User: Which surface does this minibinder cover on its target, an FkbM family methyltransferase from Sulfolobaceae?

Target: MSLFRYGGLRIEIPIGYEYVYYSTFIVGEYDFLRFKKEDTVLDAGAFIGDFTVKIARKVKEVVAVEPLPWAFKILKRNVEVNELKNVTLVNKALYDEDGIKIRISDEGVGSKVSNEGIEVTTTTIESLGKFSVVKMDIEGTEGRLIKGNWLNSVREIAMELHGNEKLLVYRQC

Starting binder: ESEEVEELARELAEEFPDLSRAEAERVARTFLREVEESGGPSSISPKQLRKALRVFARVFLAERRLR

Predicted complex (target, then binder):
Amino acid sequence: MSLFRYGGLRIEIPIGYEYVYYSTFIVGEYDFLRFKKEDTVLDAGAFIGDFTVKIARKVKEVVAVEPLPWAFKILKRNVEVNELKNVTLVNKALYDEDGIKIRISDEGVGSKVSNEGIEVTTTTIESLGKFSVVKMDIEGTEGRLIKGNWLNSVREIAMELHGNEKLLVYRQC
Amino acid sequence: ESEEVEELARELAEEFPDLSRAEAERVARTFLREVEESGGPSSISPKQLRKALRVFARVFLAERRLR
Repeated sequence: MSLFRYGGLRIEIPIGYEYVYYSTFIVGEYDFLRFKKEDTVLDAGAFIGDFTVKIARKVKEVVAVEPLPWAFKILKRNVEVNELKNVTLVNKALYDEDGIKIRISDEGVGSKVSNEGIEVTTTTIESLGKFSVVKMDIEGTEGRLIKGNWLNSVREIAMELHGNEKLLVYRQC
Repeated sequence: ESEEVEELARELAEEFPDLSRAEAERVARTFLREVEESGGPSSISPKQLRKALRVFARVFLAERRLR
């Protein structure tokens, strides 16, 4: 584990994933999102919590969802070391069915549904709450989720489409 | 320094057809400058550096589309 600092923030990053510091904090992959203090934010595919830690103090609350147990443990640690009180942590996979078991590959940031891999429990966005801002970085299940009622409250979405490595941005007026 | 920028720019232009060669060079140069100025870890593997560079290229393209 390596410790990184960014302003008043601290983030612990596993060896081999140091690029996460540069992409989230230096490059600012999601900096075009315009947060408001009243925002309720979904961090879908939170990984080690880099996005959550960066933005949590700017918003009302964050729900951070990460299915991989080892990444979730680091996510929890990073929320704790920054003393963030407005973050809800969910160790489940976002899916279009709630409460079922699926298997996902353990490929770090690129985890995807697989016949082999780690068994995790699913949840739906709707069961987690209503969100005004959504960041979605979940391997290959985005297409199952974009038709849901959860979109009705969303002002901004940033979504990474794996396979084409495109970053999609959507804003509602 | 110039050779490193040119190598990274070539890789970016191959991977991102929407970037012109001039844009790829600009992205690579700006990225390397920001990494150096960040005060981050003293070393990052070439593979990890390229992962972050690809993120920067995607951000550049996304911002260009918003203009």

Expert: It covers a helical stretch bearing the target's Y19, Y22, I26 and V27, and an adjoining acidic patch formed by E29, E160 and E165. All structures and changes in binding here are predictions, not measurements.

User: The first trial is Q48K. The binder's Q48, in helix 3, rests against target G16 and Y19 and hydrogen-bonds to their backbone. What happens?

Expert: The swap is expected to hurt. No reliable bound arrangement emerges, but lysine probably cannot reproduce the bonds of an amide, which both donates and accepts them.

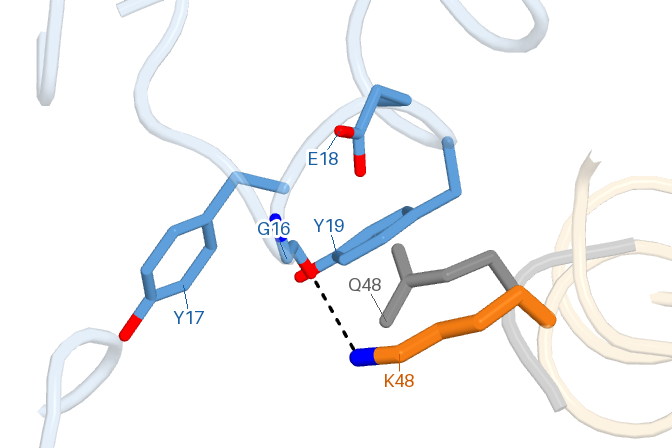
Q48K beside target G16 to Y19, with the old side chain gray, the new one orange and target residues blue. These views use one predicted model apiece and draw its polar contacts as dashes; a bond that most other predictions lack is treated as absent in the text.

User: What about I44W+V59Q+R65Q? The binder's loop residue I44 touches target Y22, while in helix 3, V59 meets target V27 and E29, and R65 bonds to the target's L167 backbone.

Expert: This is a poorer predicted binder, with no dependable placement. Tryptophan may crowd the target tyrosine, though no single swap can be blamed.

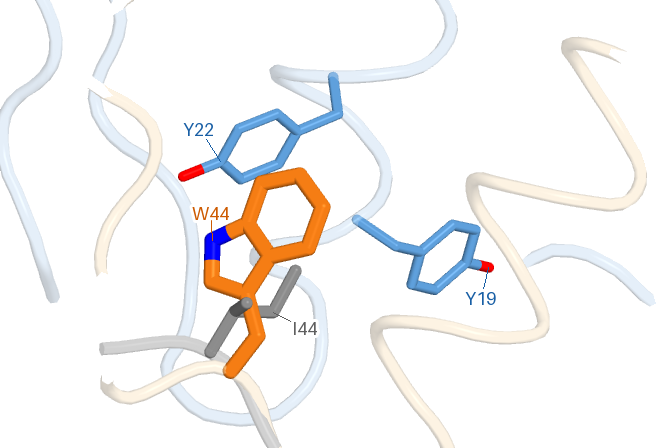
I44W near target Y19 and Y22, overlaid on the earlier pose.

User: And K51Q, where the helix 3 lysine lies against target Y19?

Expert: The predicted effect is negative. The new contacts are uncertain; perhaps lysine's longer hydrocarbon stem covers the ring better.

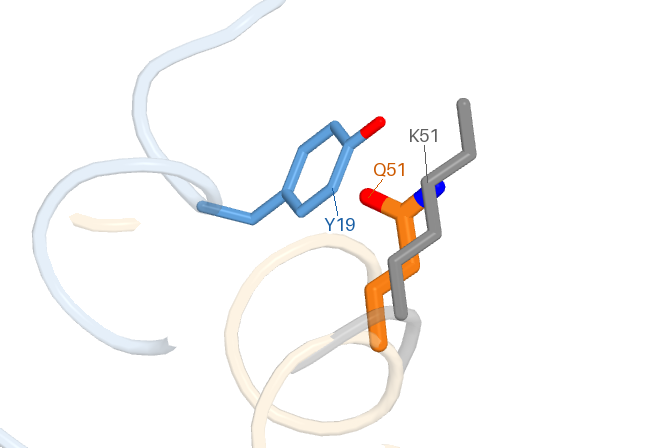
K51Q beside target Y19.

User: V55, in helix 3, nestles against target S23 and E29. How does V55H fare?

Expert: It is inferior by the score and cannot be placed reliably. A polar ring may fit badly where a compact, branched side chain sits.

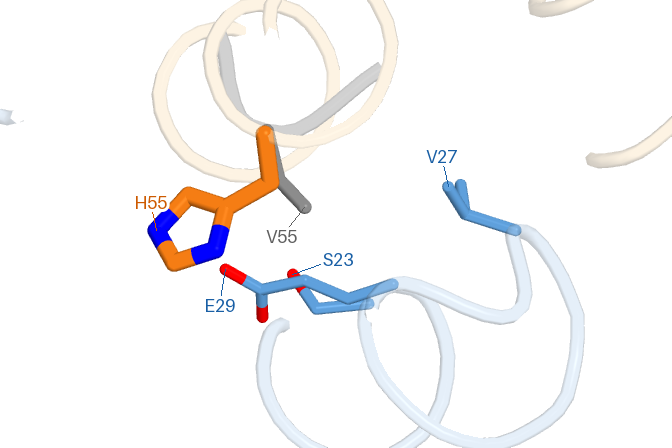
V55H among target S23, V27 and E29.

User: Next is P41M+A52W+F56I. The loop's P41 contacts target F4 and Y22. In helix 3, A52 grazes target Y19, Y22, S23 and V27, and F56 leans on that valine.

Expert: Together they are predicted to destabilize the complex, whose geometry becomes unclear. A looser loop, tryptophan's bulk or the missing phenyl ring could each contribute.

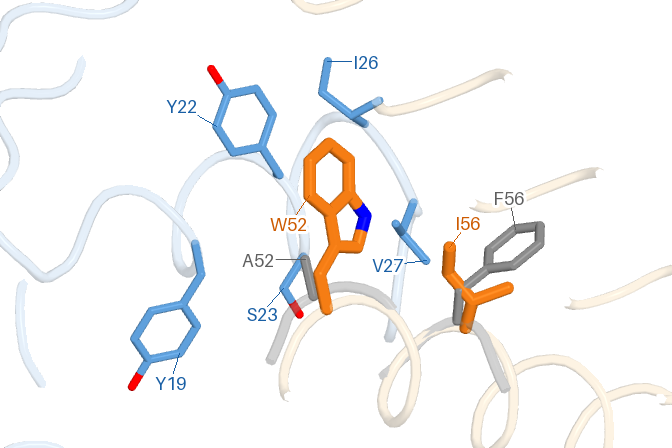
A52W+F56I facing target Y19, Y22, S23, I26 and V27.

User: What of F31N+F56I+L66E? F31, in helix 2, joins F56 against target V27, while L66, ending helix 3, skims target R171.

Expert: The combination is expected to hurt, so the starting design remains the current lead. No trustworthy pose results. Stripping hydrophobic cover from target V27 is a plausible cause, but is not isolated.

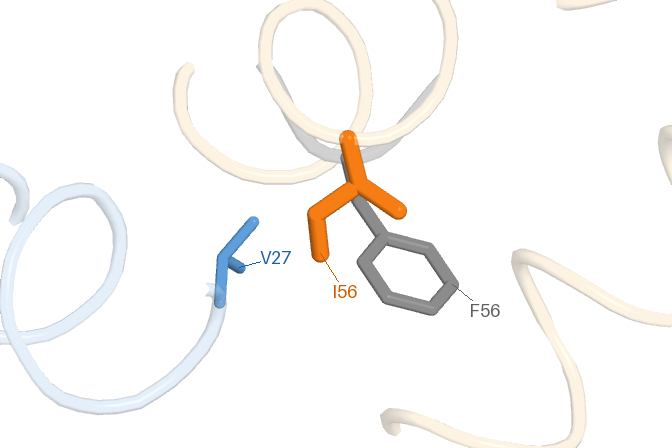
F56I near target V27, overlaid on the earlier pose.

User: A62, in helix 3, has no consistent target contact. What does A62I do?

Expert: It is predicted to stabilize the complex and becomes the current lead. Isoleucine reaches target F32, probably burying hydrophobic surface that alanine leaves exposed. The binder's E15 and R58 also lose their proximity to target E165.

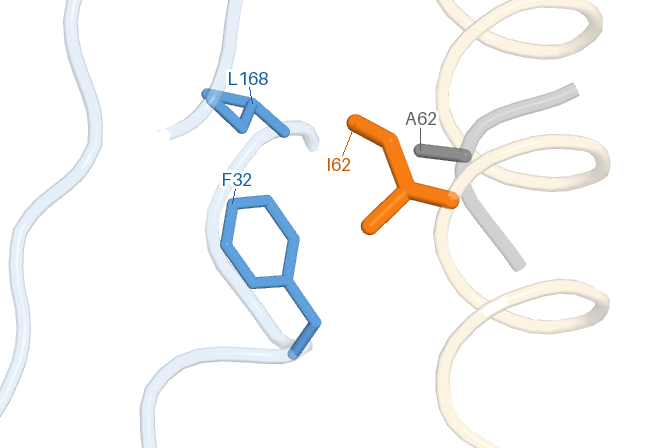
A62I with target F32 and L168.

User: In this lead, R58 of helix 3 only brushes target N164 and K166. How about R58E?

Expert: The predicted effect is strongly negative, with no credible placement. Those light contacts don't explain it. However, R58 forms salt bridges with target E29 and E160 in the starting design, so glutamate probably faces repulsion.

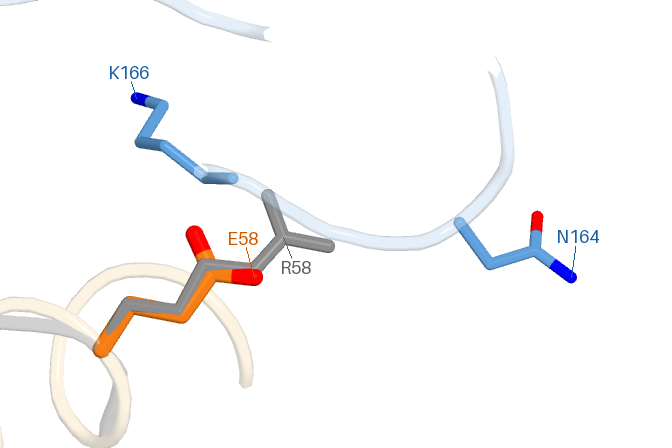
R58E near target N164 and K166, overlaid on the earlier pose.

User: And V59K, with the valine now resting on target E29?

Expert: This is a better predicted binder, and the swap is kept. Lysine lies along target V27 and G28 and hydrogen-bonds to the V27 backbone. It likely suits this helix end by offering both a nonpolar stem and a donor for a carbonyl.

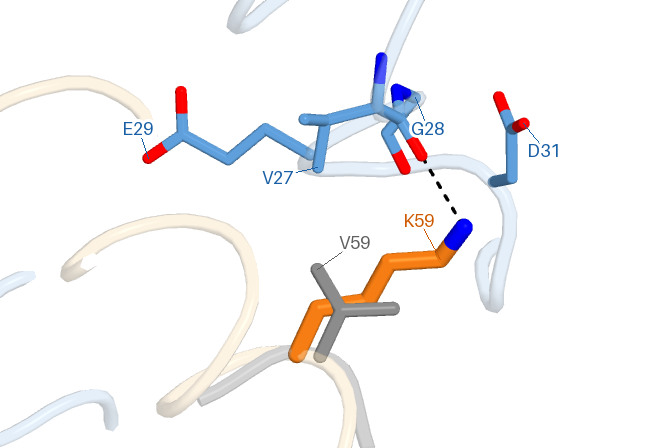
V59K beside target V27, G28, E29 and D31.

User: Q48 now touches target G16 and Y19, and hydrogen-bonds to target E18 and the backbone of E18 and Y19. What does Q48E give?

Expert: It is inferior by the score. Glutamate keeps the Y19 contacts but loses the bonds to E18, whose nearby negative charge probably repels it.

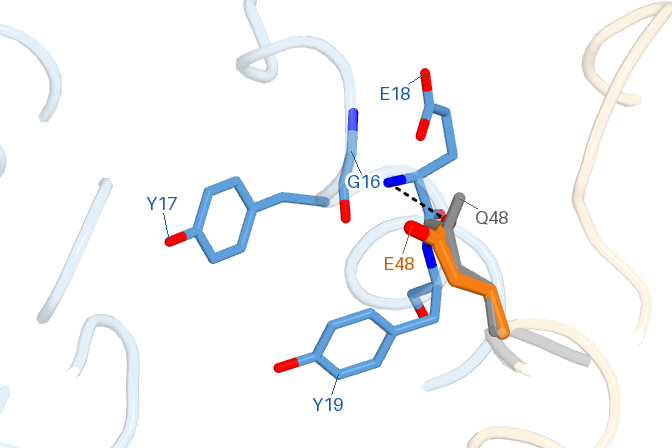
Q48E beside target G16 to Y19.

User: Consider V55L+R58D+R65E. V55 meets target S23 and E29, R58 forms salt bridges with target E29 and E160, and R65 grazes target L167 and V169.

Expert: These are expected to hurt badly, and the pose is unresolved. Reversing two positive charges near an acidic surface is the likely problem, consistent with R58E, though leucine may contribute.

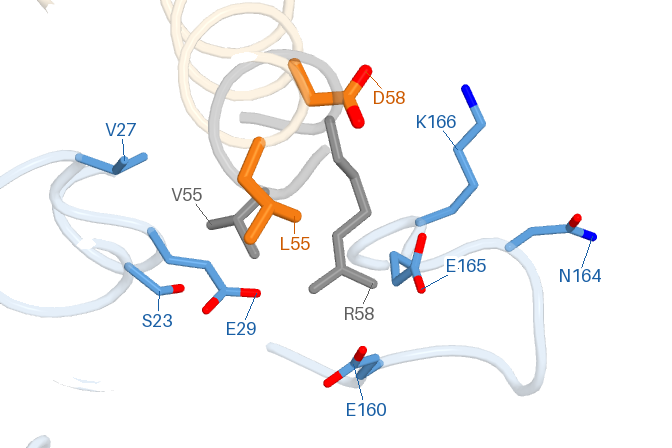
V55L+R58D with target S23, V27, E29, E160 and E165.

User: S38, in helix 2, sits against target I26. What follows from S38W?

Expert: A far poorer predicted binder. Tryptophan touches target Y21, Y22 and I26, while the binder's P41 loses Y22. The added contacts don't explain the drop, though the large ring may disturb the neighboring loop.

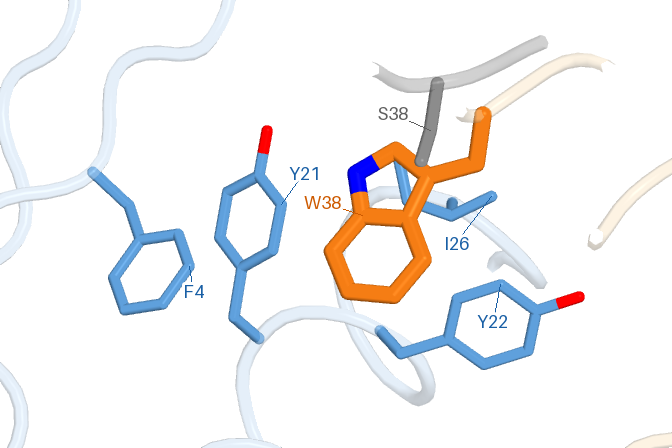
S38W among target F4, Y21, Y22 and I26.

User: How about V55I, at the valine touching target S23 and E29?

Expert: The predicted effect is about neutral, so the current lead keeps valine. Isoleucine retains both contacts and adds target Y19, suggesting room for an extra carbon but little reward.

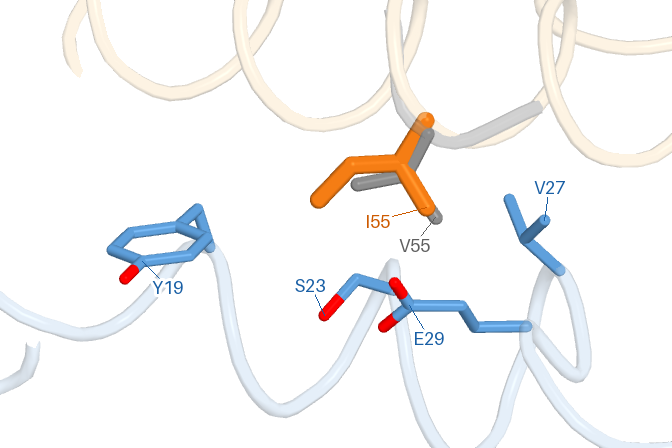
V55I with target Y19, S23, V27 and E29.

User: Next is V35M+S38A+I44L. V35, in helix 2, contacts target Y22, S38 meets target I26, and I44 touches target Y19 and Y22.

Expert: The trio is superior by the score and joins the current lead. Each position keeps its partners, and leucine adds target E18. In the binder's loop, S43 gains target Y22 as P41 leaves target F4 and Y22. The nonpolar fit may be better, but the credit cannot be divided.

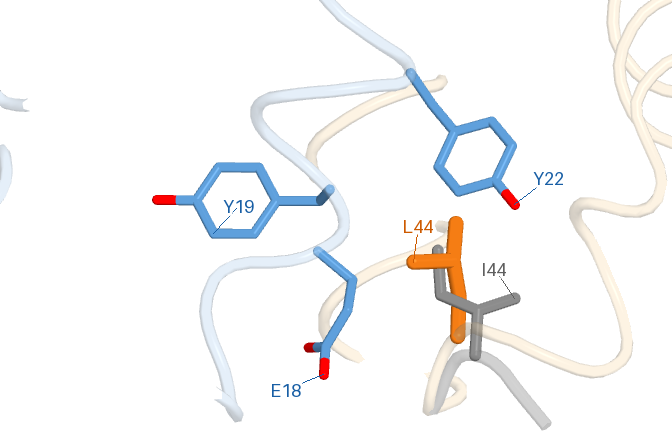
I44L beside target E18, Y19 and Y22.

User: And K59F, replacing the lysine that lies along target V27 and G28 and bonds to the V27 backbone?

Expert: It is predicted to destabilize the complex greatly, leaving no reliable pose. Phenylalanine cannot donate that hydrogen bond, and its ring may be too broad here.

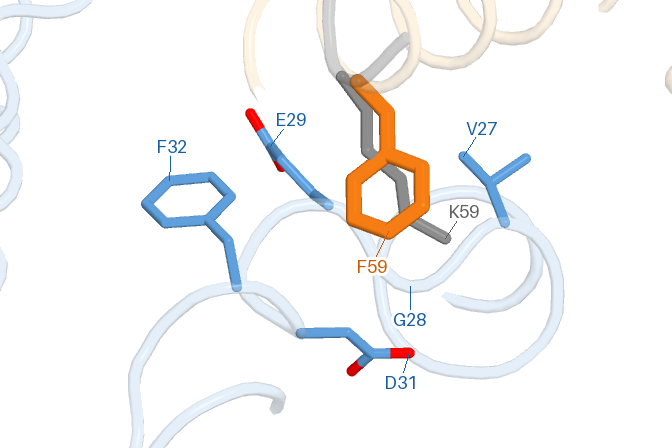
K59F near target V27, G28, E29, D31 and F32, overlaid on the earlier pose.

User: E34, in helix 2, hardly reaches target I26. What does E34K do?

Expert: It is expected to help and is carried forward. Lysine only skims target I26 and V27, while the binder's A38 gains contact with target Y22 and S43 loses it. Direct contacts explain little; a better charge match to the acidic target surface is possible.

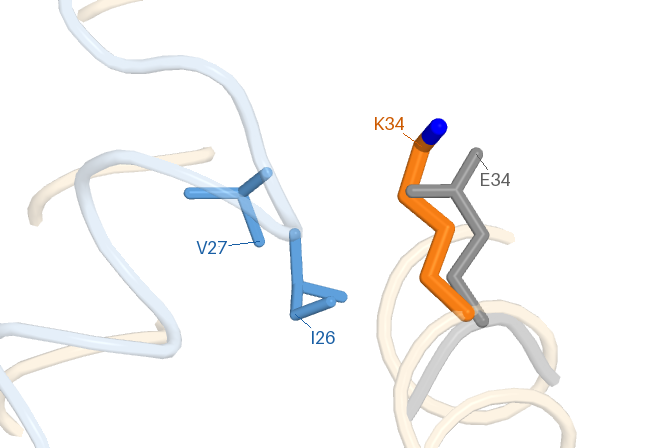
E34K near target I26 and V27.

User: What about Q48F? The glutamine still rests on target Y19, bonding to target E18 and the backbone of both.

Expert: The predicted effect is negative. Phenylalanine stays against Y19 but loses the hydrogen bonds. With lysine and glutamate also falling short, the neutral amide seems to matter.

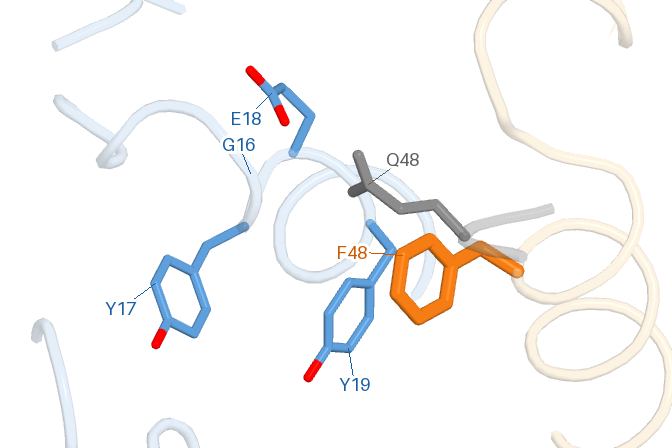
Q48F beside target G16 to Y19.

User: And A52L, where alanine lightly brushes target S23 and V27?

Expert: Predicted binding is essentially unchanged, so alanine stays. Leucine contacts target Y19, Y22, S23 and V27, but the binder's M35 loses Y22 and its Q48 loses the bonds to target E18. Gains and losses may cancel.

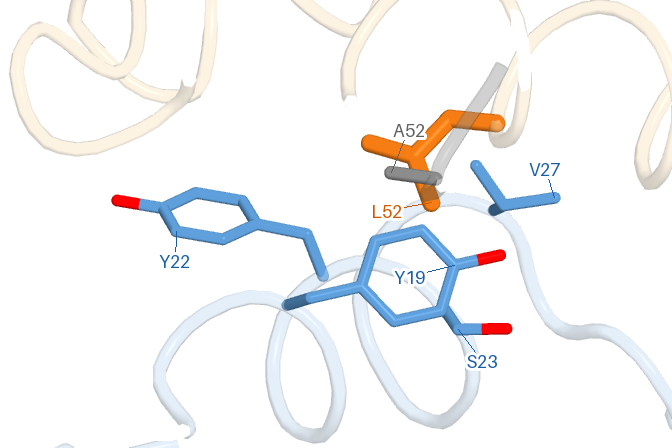
A52L facing target Y19, Y22, S23 and V27.

User: Which design is best overall?

Expert: The one carrying E34K+V35M+S38A+I44L+V59K+A62I, a far better predicted binder than the start, with a confidently modelled interface.

Final binder: ESEEVEELARELAEEFPDLSRAEAERVARTFLRKMEEAGGPSSLSPKQLRKALRVFARKFLIERRLR

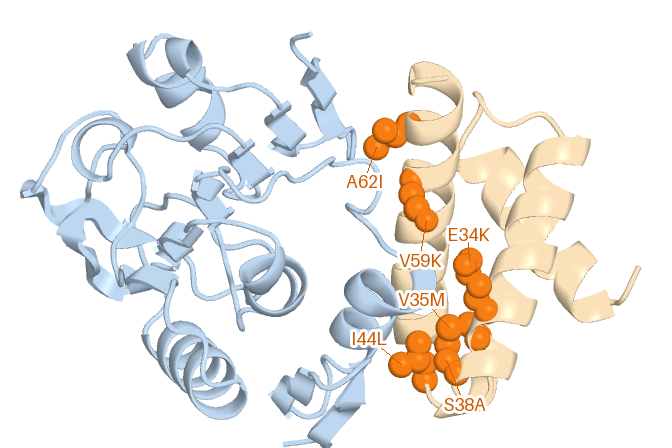
The final complex, with the target pale blue, the binder pale orange and side chains that differ from the start as orange spheres.

User: What does this target want from a binder?

Expert: The predictions favor nonpolar cover on the target's helix: binder M35, a small A38 and L44 around target Y22, the stem of K51 on target Y19, and F31 and F56 on target V27. Most of these are varied only in combination, so their separate roles are less certain. Binder position 55 suits valine or isoleucine, and I62 extends the cover to target F32, L167 and V169.

The favored polar anchors are glutamine at 48 for target E18 and the adjacent backbone, arginine at 58 for target E29 and E160, and lysine at 59 for the target's V27 backbone. Lysine is also preferred over glutamate at 34.

The predictions argue against acidic side chains at binder positions 48 and 58, and against aromatic rings at 38, 48, 55 and 59. Extra contact alone brings no assured gain, especially when it displaces existing hydrogen bonds.